# Substitutions in a nanobody designed against a GNAT family acetyltransferase

The target is a GNAT family acetyltransferase from Alteromonadales.

Target sequence: MKYQFGSGTVSDVLDVLALTPEFENVICADSIGNRLAGRNYLILVARYEAKPVGFKVGYELPDGQFYSWLGGVIPEHRQMKVASQLRLLQESWAIENGFNSIKVKSMNQFPAMLQMLIASGYQICGYENNGSIAESKIEFIKFLQPQ

Starting nanobody, numbered sequentially along the chain: EVQLVESGGGLVQPGGSLRLSCAASGFDSDEYYVIHWVRRAPGKGEELVARIYSGVDLTYYADSVKGRFTISADISKNTAYLQMNSLRVEDTAVYYCARRPYYDYSRYYDPRFGHWGQGTLVTVSS

Nothing here comes from an experiment: the structures and the effects on binding are all computed predictions.

## Step 1: Y109R

The binder's Y109, in CDR3, rests against I95 on a target helix. Replacing it with arginine is predicted to be neutral, so the starting design stays.

R109 only grazes the target's Q145, while the neighboring Y108 takes over the packing on I95. The binder's R51 also loses its hydrogen bond to the target's N97. One tyrosine covering for another may explain why the substitution costs so little.

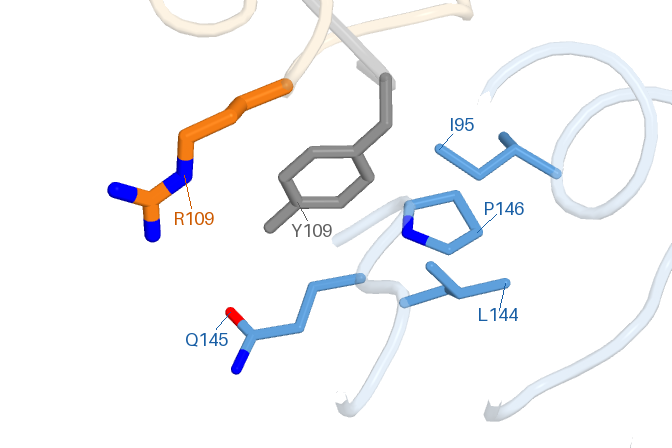
Y109R near target residues I95, L144, Q145 and P146, with the old side chain in gray, the new one in orange and the target's residues in blue. Throughout, dashed lines are the polar contacts of just the one model drawn; the text goes by what most predictions agree on, which may be fewer bonds.

## Step 2: Y53W

In CDR2, Y53 lies against the target's S92 and hydrogen bonds to it, as well as to the backbone of S92 and W93. With tryptophan here, computed binding goes up, and this becomes the best design so far.

W53 keeps a hydrogen bond to S92 and spreads across S92, W93 and E96. The backbone hydrogen bonds disappear, as does the bond from the binder's R51 to the target's N97. The larger ring probably covers enough extra helix surface to outweigh those losses.

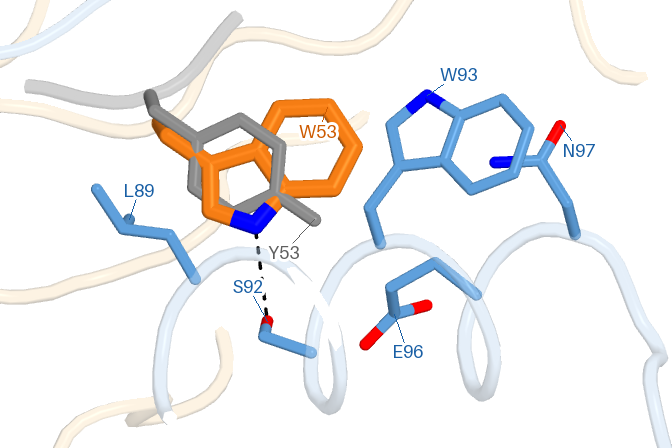
Y53W with target residues L89, S92, W93, E96 and N97.

## Step 3: Y32I

Isoleucine replaces Y32 of CDR1, which only brushes the target's Q85. The substitution is predicted to be deleterious and is dropped.

I32 makes the same marginal contact, so the contacts do not explain the loss. Perhaps the aromatic ring supports the binder's loops better than a short, branched side chain can.

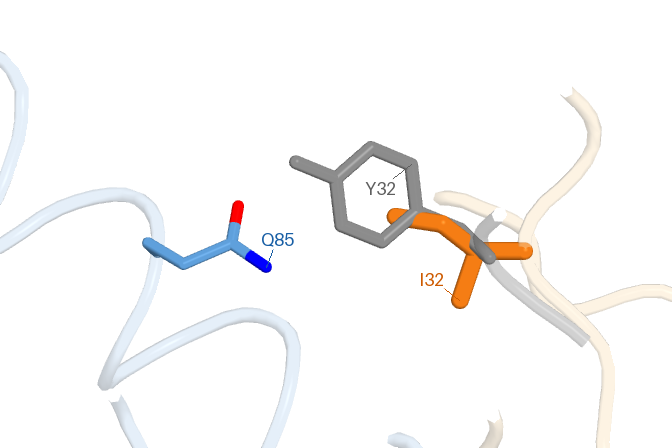
Y32I beside the target's Q85.

## Step 4: Y108E

Y108 in CDR3 has no lasting contact with the target in the best design so far. Glutamate is predicted to be tolerated here, but it brings no gain and is not kept.

E108 does not engage the target either, which is probably why such a large change in chemistry matters so little.

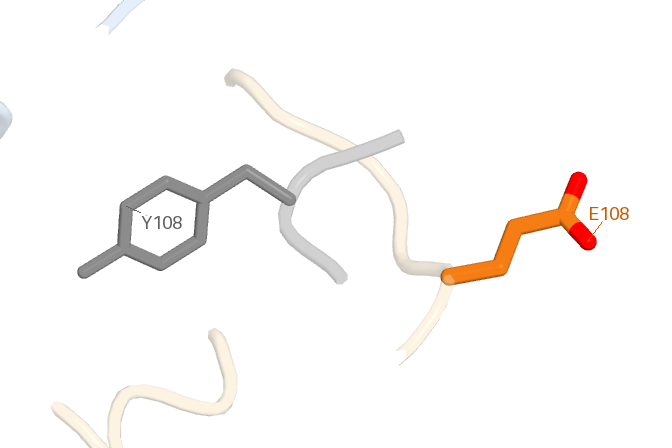
Y108E, with the previous binder overlaid on the new pose and no target residue near enough to draw.

## Step 5: D110Y and F113D

Two CDR3 residues change together, D110 to tyrosine and F113 to aspartate. Neither of the old side chains holds a steady contact with the target. The pair is predicted to boost binding, and both substitutions are carried forward.

The new residues make no steady contact at this stage either. Elsewhere in the loop, however, D104 gains a salt bridge to the target's R87, and S106 settles against the target's S120. This suggests a change in how CDR3 sits, though the step cannot tell us which substitution is responsible.

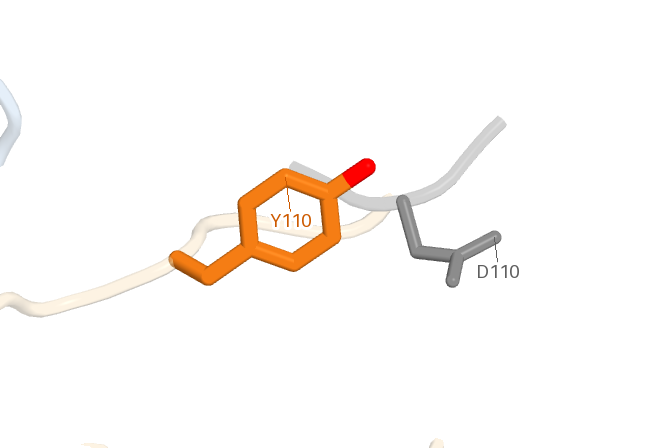
D110Y, with the previous binder overlaid on the new pose and no target residue within drawing range.

## Step 6: Y102E

Y102 of CDR3 lies on the target's L88, L89 and S92. When it becomes glutamate, computed binding goes down sharply, so the tyrosine stays.

The variant cannot be placed on the target with confidence, leaving no new contacts to inspect. A likely reason is that the two leucines form a greasy patch. An aromatic ring can cover it, whereas a carboxylate would have to shed water without gaining a charged partner.

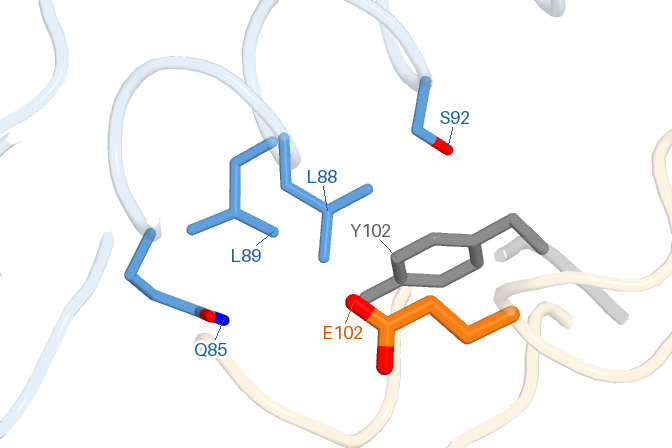
Y102E overlaid on the earlier pose, with target residues Q85, L88, L89 and S92.

## Step 7: V34R

V34 in CDR1 makes only light contact with the target's S92 and E96. Arginine at this position is predicted to be severely damaging and is rejected.

No reliable pose emerges. A positive charge near E96 looks attractive, but the binder's H36, R51, W53 and R100 already surround that glutamate. There is probably no room for another long side chain, especially one that repels the nearby arginines.

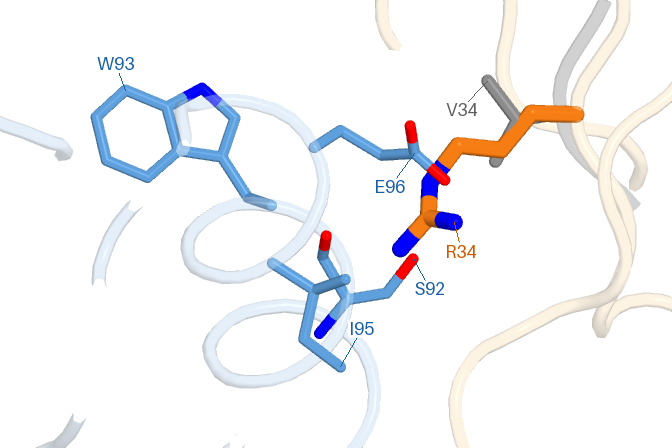
V34R overlaid on the earlier pose, with target residues S92, W93, I95 and E96.

## Step 8: W53K

Lysine takes the place of the binder's W53, which covers the target's S92, W93 and E96 and hydrogen bonds to S92. This is expected to reduce affinity greatly, and tryptophan is retained.

How the variant would dock is uncertain. Lysine could in principle pair with E96, but it has no flat face to lay on the helix. The predicted order of tryptophan, then tyrosine, then lysine suggests that aromatic surface is what counts here.

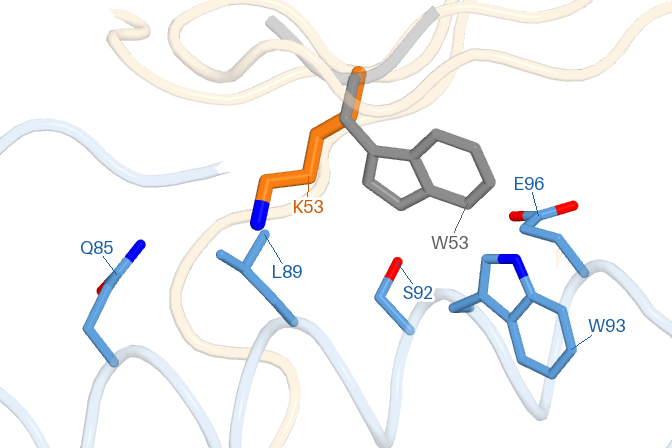
W53K overlaid on the earlier pose, with target residues including S92, W93 and E96.

## Step 9: L58Q

L58 of CDR2 nestles against the target's L44, on a strand, and W93, on the helix. Changing it to glutamine is predicted to diminish binding drastically, so leucine remains.

The complex no longer has a trustworthy pose. Glutamine is close to leucine in size, which points to polarity as the likely problem: its amide needs hydrogen bond partners that this largely hydrophobic spot is poorly equipped to supply.

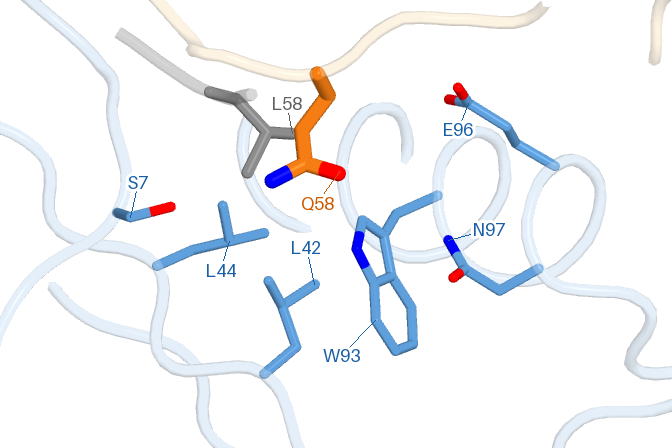
L58Q with target residues including L42, L44 and W93.

## Step 10: D104N and R107W

In CDR3, D104 forms a salt bridge with the target's R87, and R107 skims the target's S120 and G121. They become asparagine and tryptophan, respectively. Computed binding goes down, and neither substitution is kept.

The binder shifts on the target, neither new residue finds a stable contact, and the binder's S106 leaves S120. Losing the charge pair is a plausible cause, but the bulky tryptophan could also be to blame.

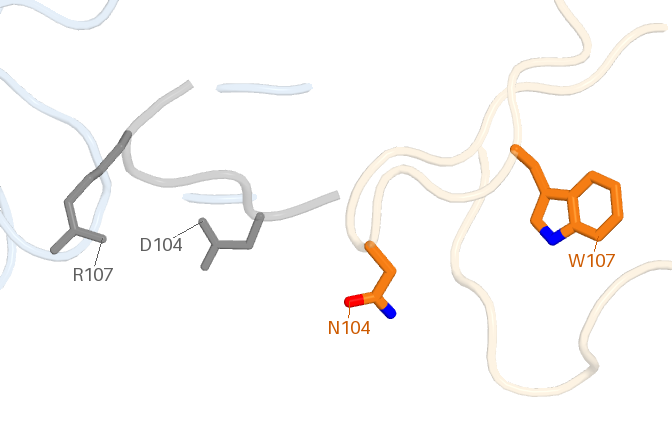
D104N and R107W, with the previous binder overlaid on the new pose and no target residue near enough to show.

## Step 11: V56I

V56 in CDR2 sits against the target's F5 and L89, and isoleucine enlarges it by a single carbon. The substitution is predicted to be strongly deleterious, so valine stays.

I56 touches the same residues, so the contacts offer no explanation. One possibility is a very tight fit. The adjacent D57 pairs its backbone with that of the target's F5 and S7, and even a little extra bulk might strain that arrangement.

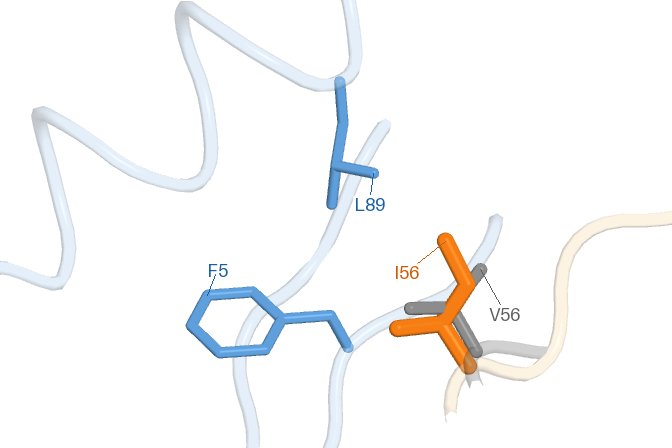
V56I with the target's F5 and L89.

## Step 12: Y103F

Y103 of CDR3 just reaches the target's L88, and phenylalanine removes only its hydroxyl. The change is expected to reduce affinity and is not adopted.

F103 actually packs more fully on L88, but the binder's D104 and S106 lose their respective contacts with the target's R87 and S120. The local gain may come at the price of pulling the rest of the loop out of position.

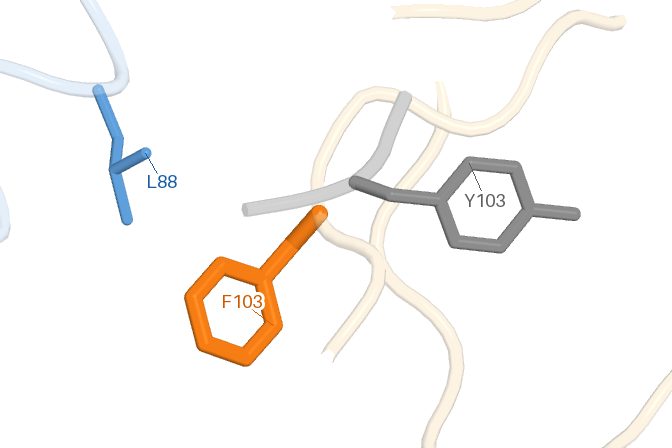
Y103F next to the target's L88.

## Step 13: W53Y and D113Y

The binder's W53, which lies across the target's S92, W93 and E96, returns to tyrosine. At the same time D113, a CDR3 residue with no steady target contact, also becomes tyrosine. Together they are predicted to be highly damaging, and the best design so far is unchanged.

There is no dependable pose to interpret. Step 2 suggests that giving up tryptophan accounts for some of the loss, but the effect of D113Y cannot be separated out.

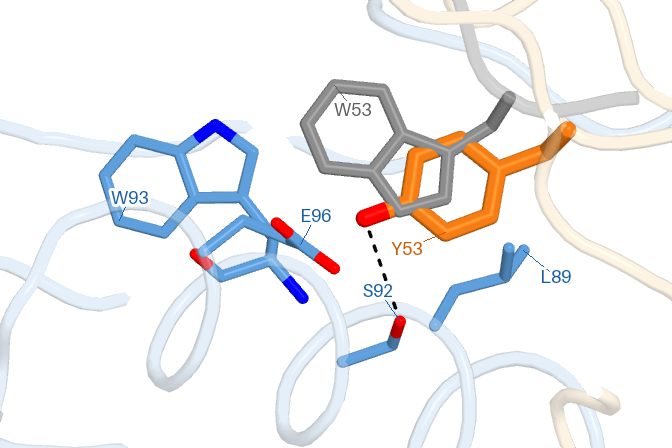
W53Y with target residues L89, S92, W93 and E96.

## Step 14: Y109S

The binder's Y109, which starts out on the target's I95, no longer has a stable contact in the best design so far. Serine here is predicted to be advantageous and is carried forward.

S109 does not engage the target either. The binder's H36 gains packing on the target's E96, while S106 comes away from the target's S120. The benefit looks indirect: since arginine is neutral in step 1, in an earlier background, a small side chain may let CDR3 settle in a way that large ones do not.

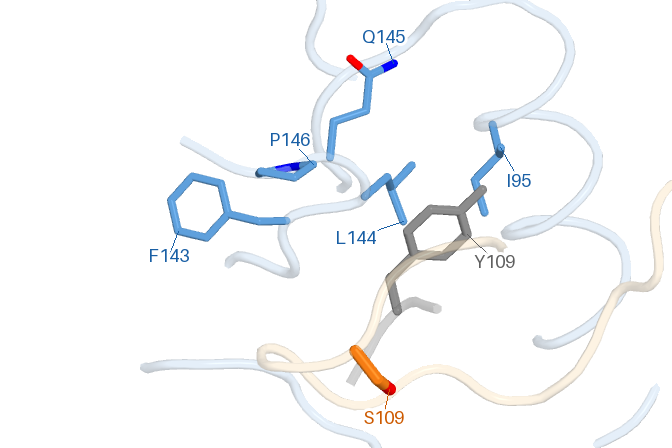
Y109S with target residues I95 and F143 through P146.

## Step 15: G114Y

G114, near the end of CDR3, has no side chain and no consistent contact with the target. Putting tyrosine there is expected to enhance affinity, and the variant becomes the best design so far.

Y114 hydrogen bonds to the target's E96. Meanwhile the binder's Y32 comes to rest on the target's L88, and H36 gives up its recent packing on E96. Tyrosine probably helps because it is long enough to deliver a hydrogen bond donor to a glutamate that glycine cannot reach.

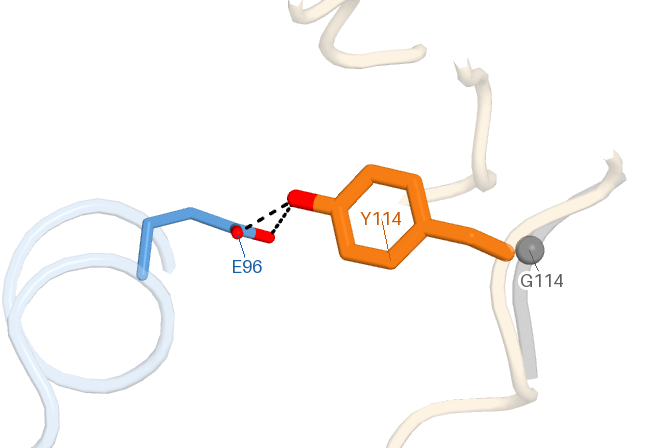
G114Y with the target's E96.

## Step 16: R100F

R100 of CDR3 forms a salt bridge with the target's E96. With phenylalanine in its place, computed binding goes down steeply, so arginine is kept.

The variant yields no convincing pose. E96 is closely surrounded by binder residues, and an enclosed carboxylate generally needs a countercharge. Phenylalanine offers neither charge nor hydrogen bonds, which likely explains the size of the loss.

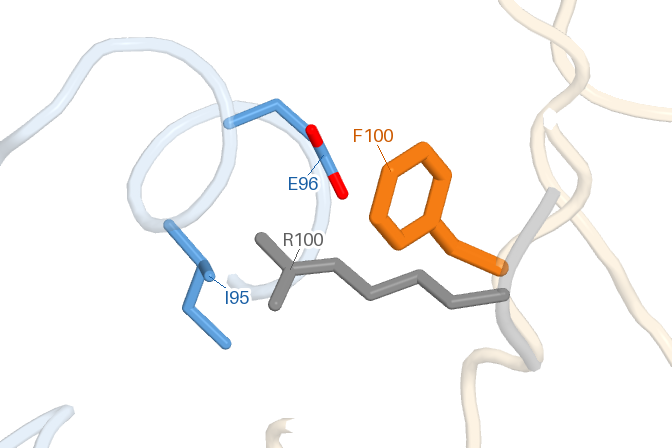
R100F with the target's I95 and E96.

## Step 17: D104E

The binder's D104 now forms salt bridges with the target's R87 and K142, and lies near the like-charged E91. Lengthening it to glutamate is predicted to be neutral, and aspartate stays.

E104 keeps the bridge to R87, loses the one to K142 and remains close to E91. The site appears to accept either acid, perhaps because the pairing with R87 survives.

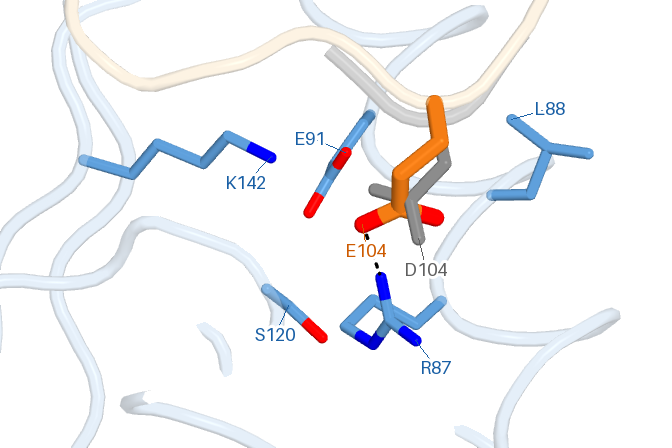
D104E with target residues including R87, E91 and K142.

## Step 18: Y110D

By now the binder's Y110 lies along L144, Q145 and P146, at the end of the target chain. Restoring the original aspartate is predicted to diminish binding, so tyrosine is retained.

D110 finds no steady partner and the pose shifts. The binder's Y32 leaves the target's L88, and R107 loses its hydrogen bond and packing with the target's Q123. This step isolates one half of step 5 and suggests that, at least in this background, the ring helps hold the whole binder in place.

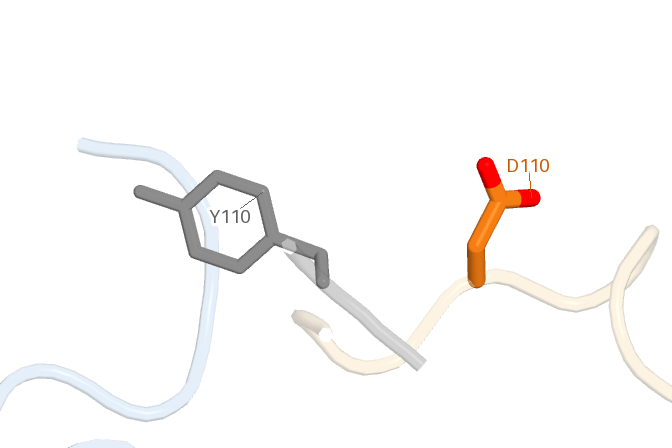
Y110D, with the previous binder overlaid on the new pose and no target residue close enough to draw.

## The final design and what this target wants

The best design overall carries Y53W, Y109S, D110Y, F113D and G114Y. It is predicted to bind far better than the starting nanobody, and its interface is modelled with confidence.

Final sequence: EVQLVESGGGLVQPGGSLRLSCAASGFDSDEYYVIHWVRRAPGKGEELVARIWSGVDLTYYADSVKGRFTISADISKNTAYLQMNSLRVEDTAVYYCARRPYYDYSRYSYPRDYHWGQGTLVTVSS

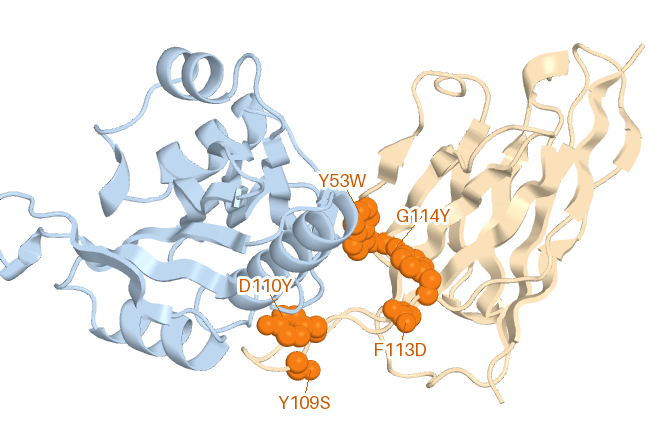
The final complex, with the target in pale blue, the binder in pale orange and the side chains that differ from the start as orange spheres.

The predictions favor a binder built around the target helix that carries L88 through E96. The target's E96 wants a countercharge and hydrogen bond donors, supplied by the binder's R100, H36 and Y114, while R51 holds its backbone. The rest of the helix suits aromatic cover, above all from tryptophan at binder position 53 and tyrosine at 102. The binder's Y32 adds packing on L88, and Y105 and P111 cover I95.

On one flank, the favored CDR2 has closely fitting hydrophobic residues, V56 and L58, on either side of the backbone pairing made by D57. On the other, CDR3 does well with an acid at 104 facing the target's R87, a small residue at 109 and tyrosine at 110 against the target's tail.

The predictions argue against charged or polar replacements at binder positions 53, 58 and 102, against arginine at 34 and against losing the charge of R100. They also disfavor Y32I and even the conservative V56I and Y103F, so neither a light contact nor a similar side chain guarantees that a substitution is harmless.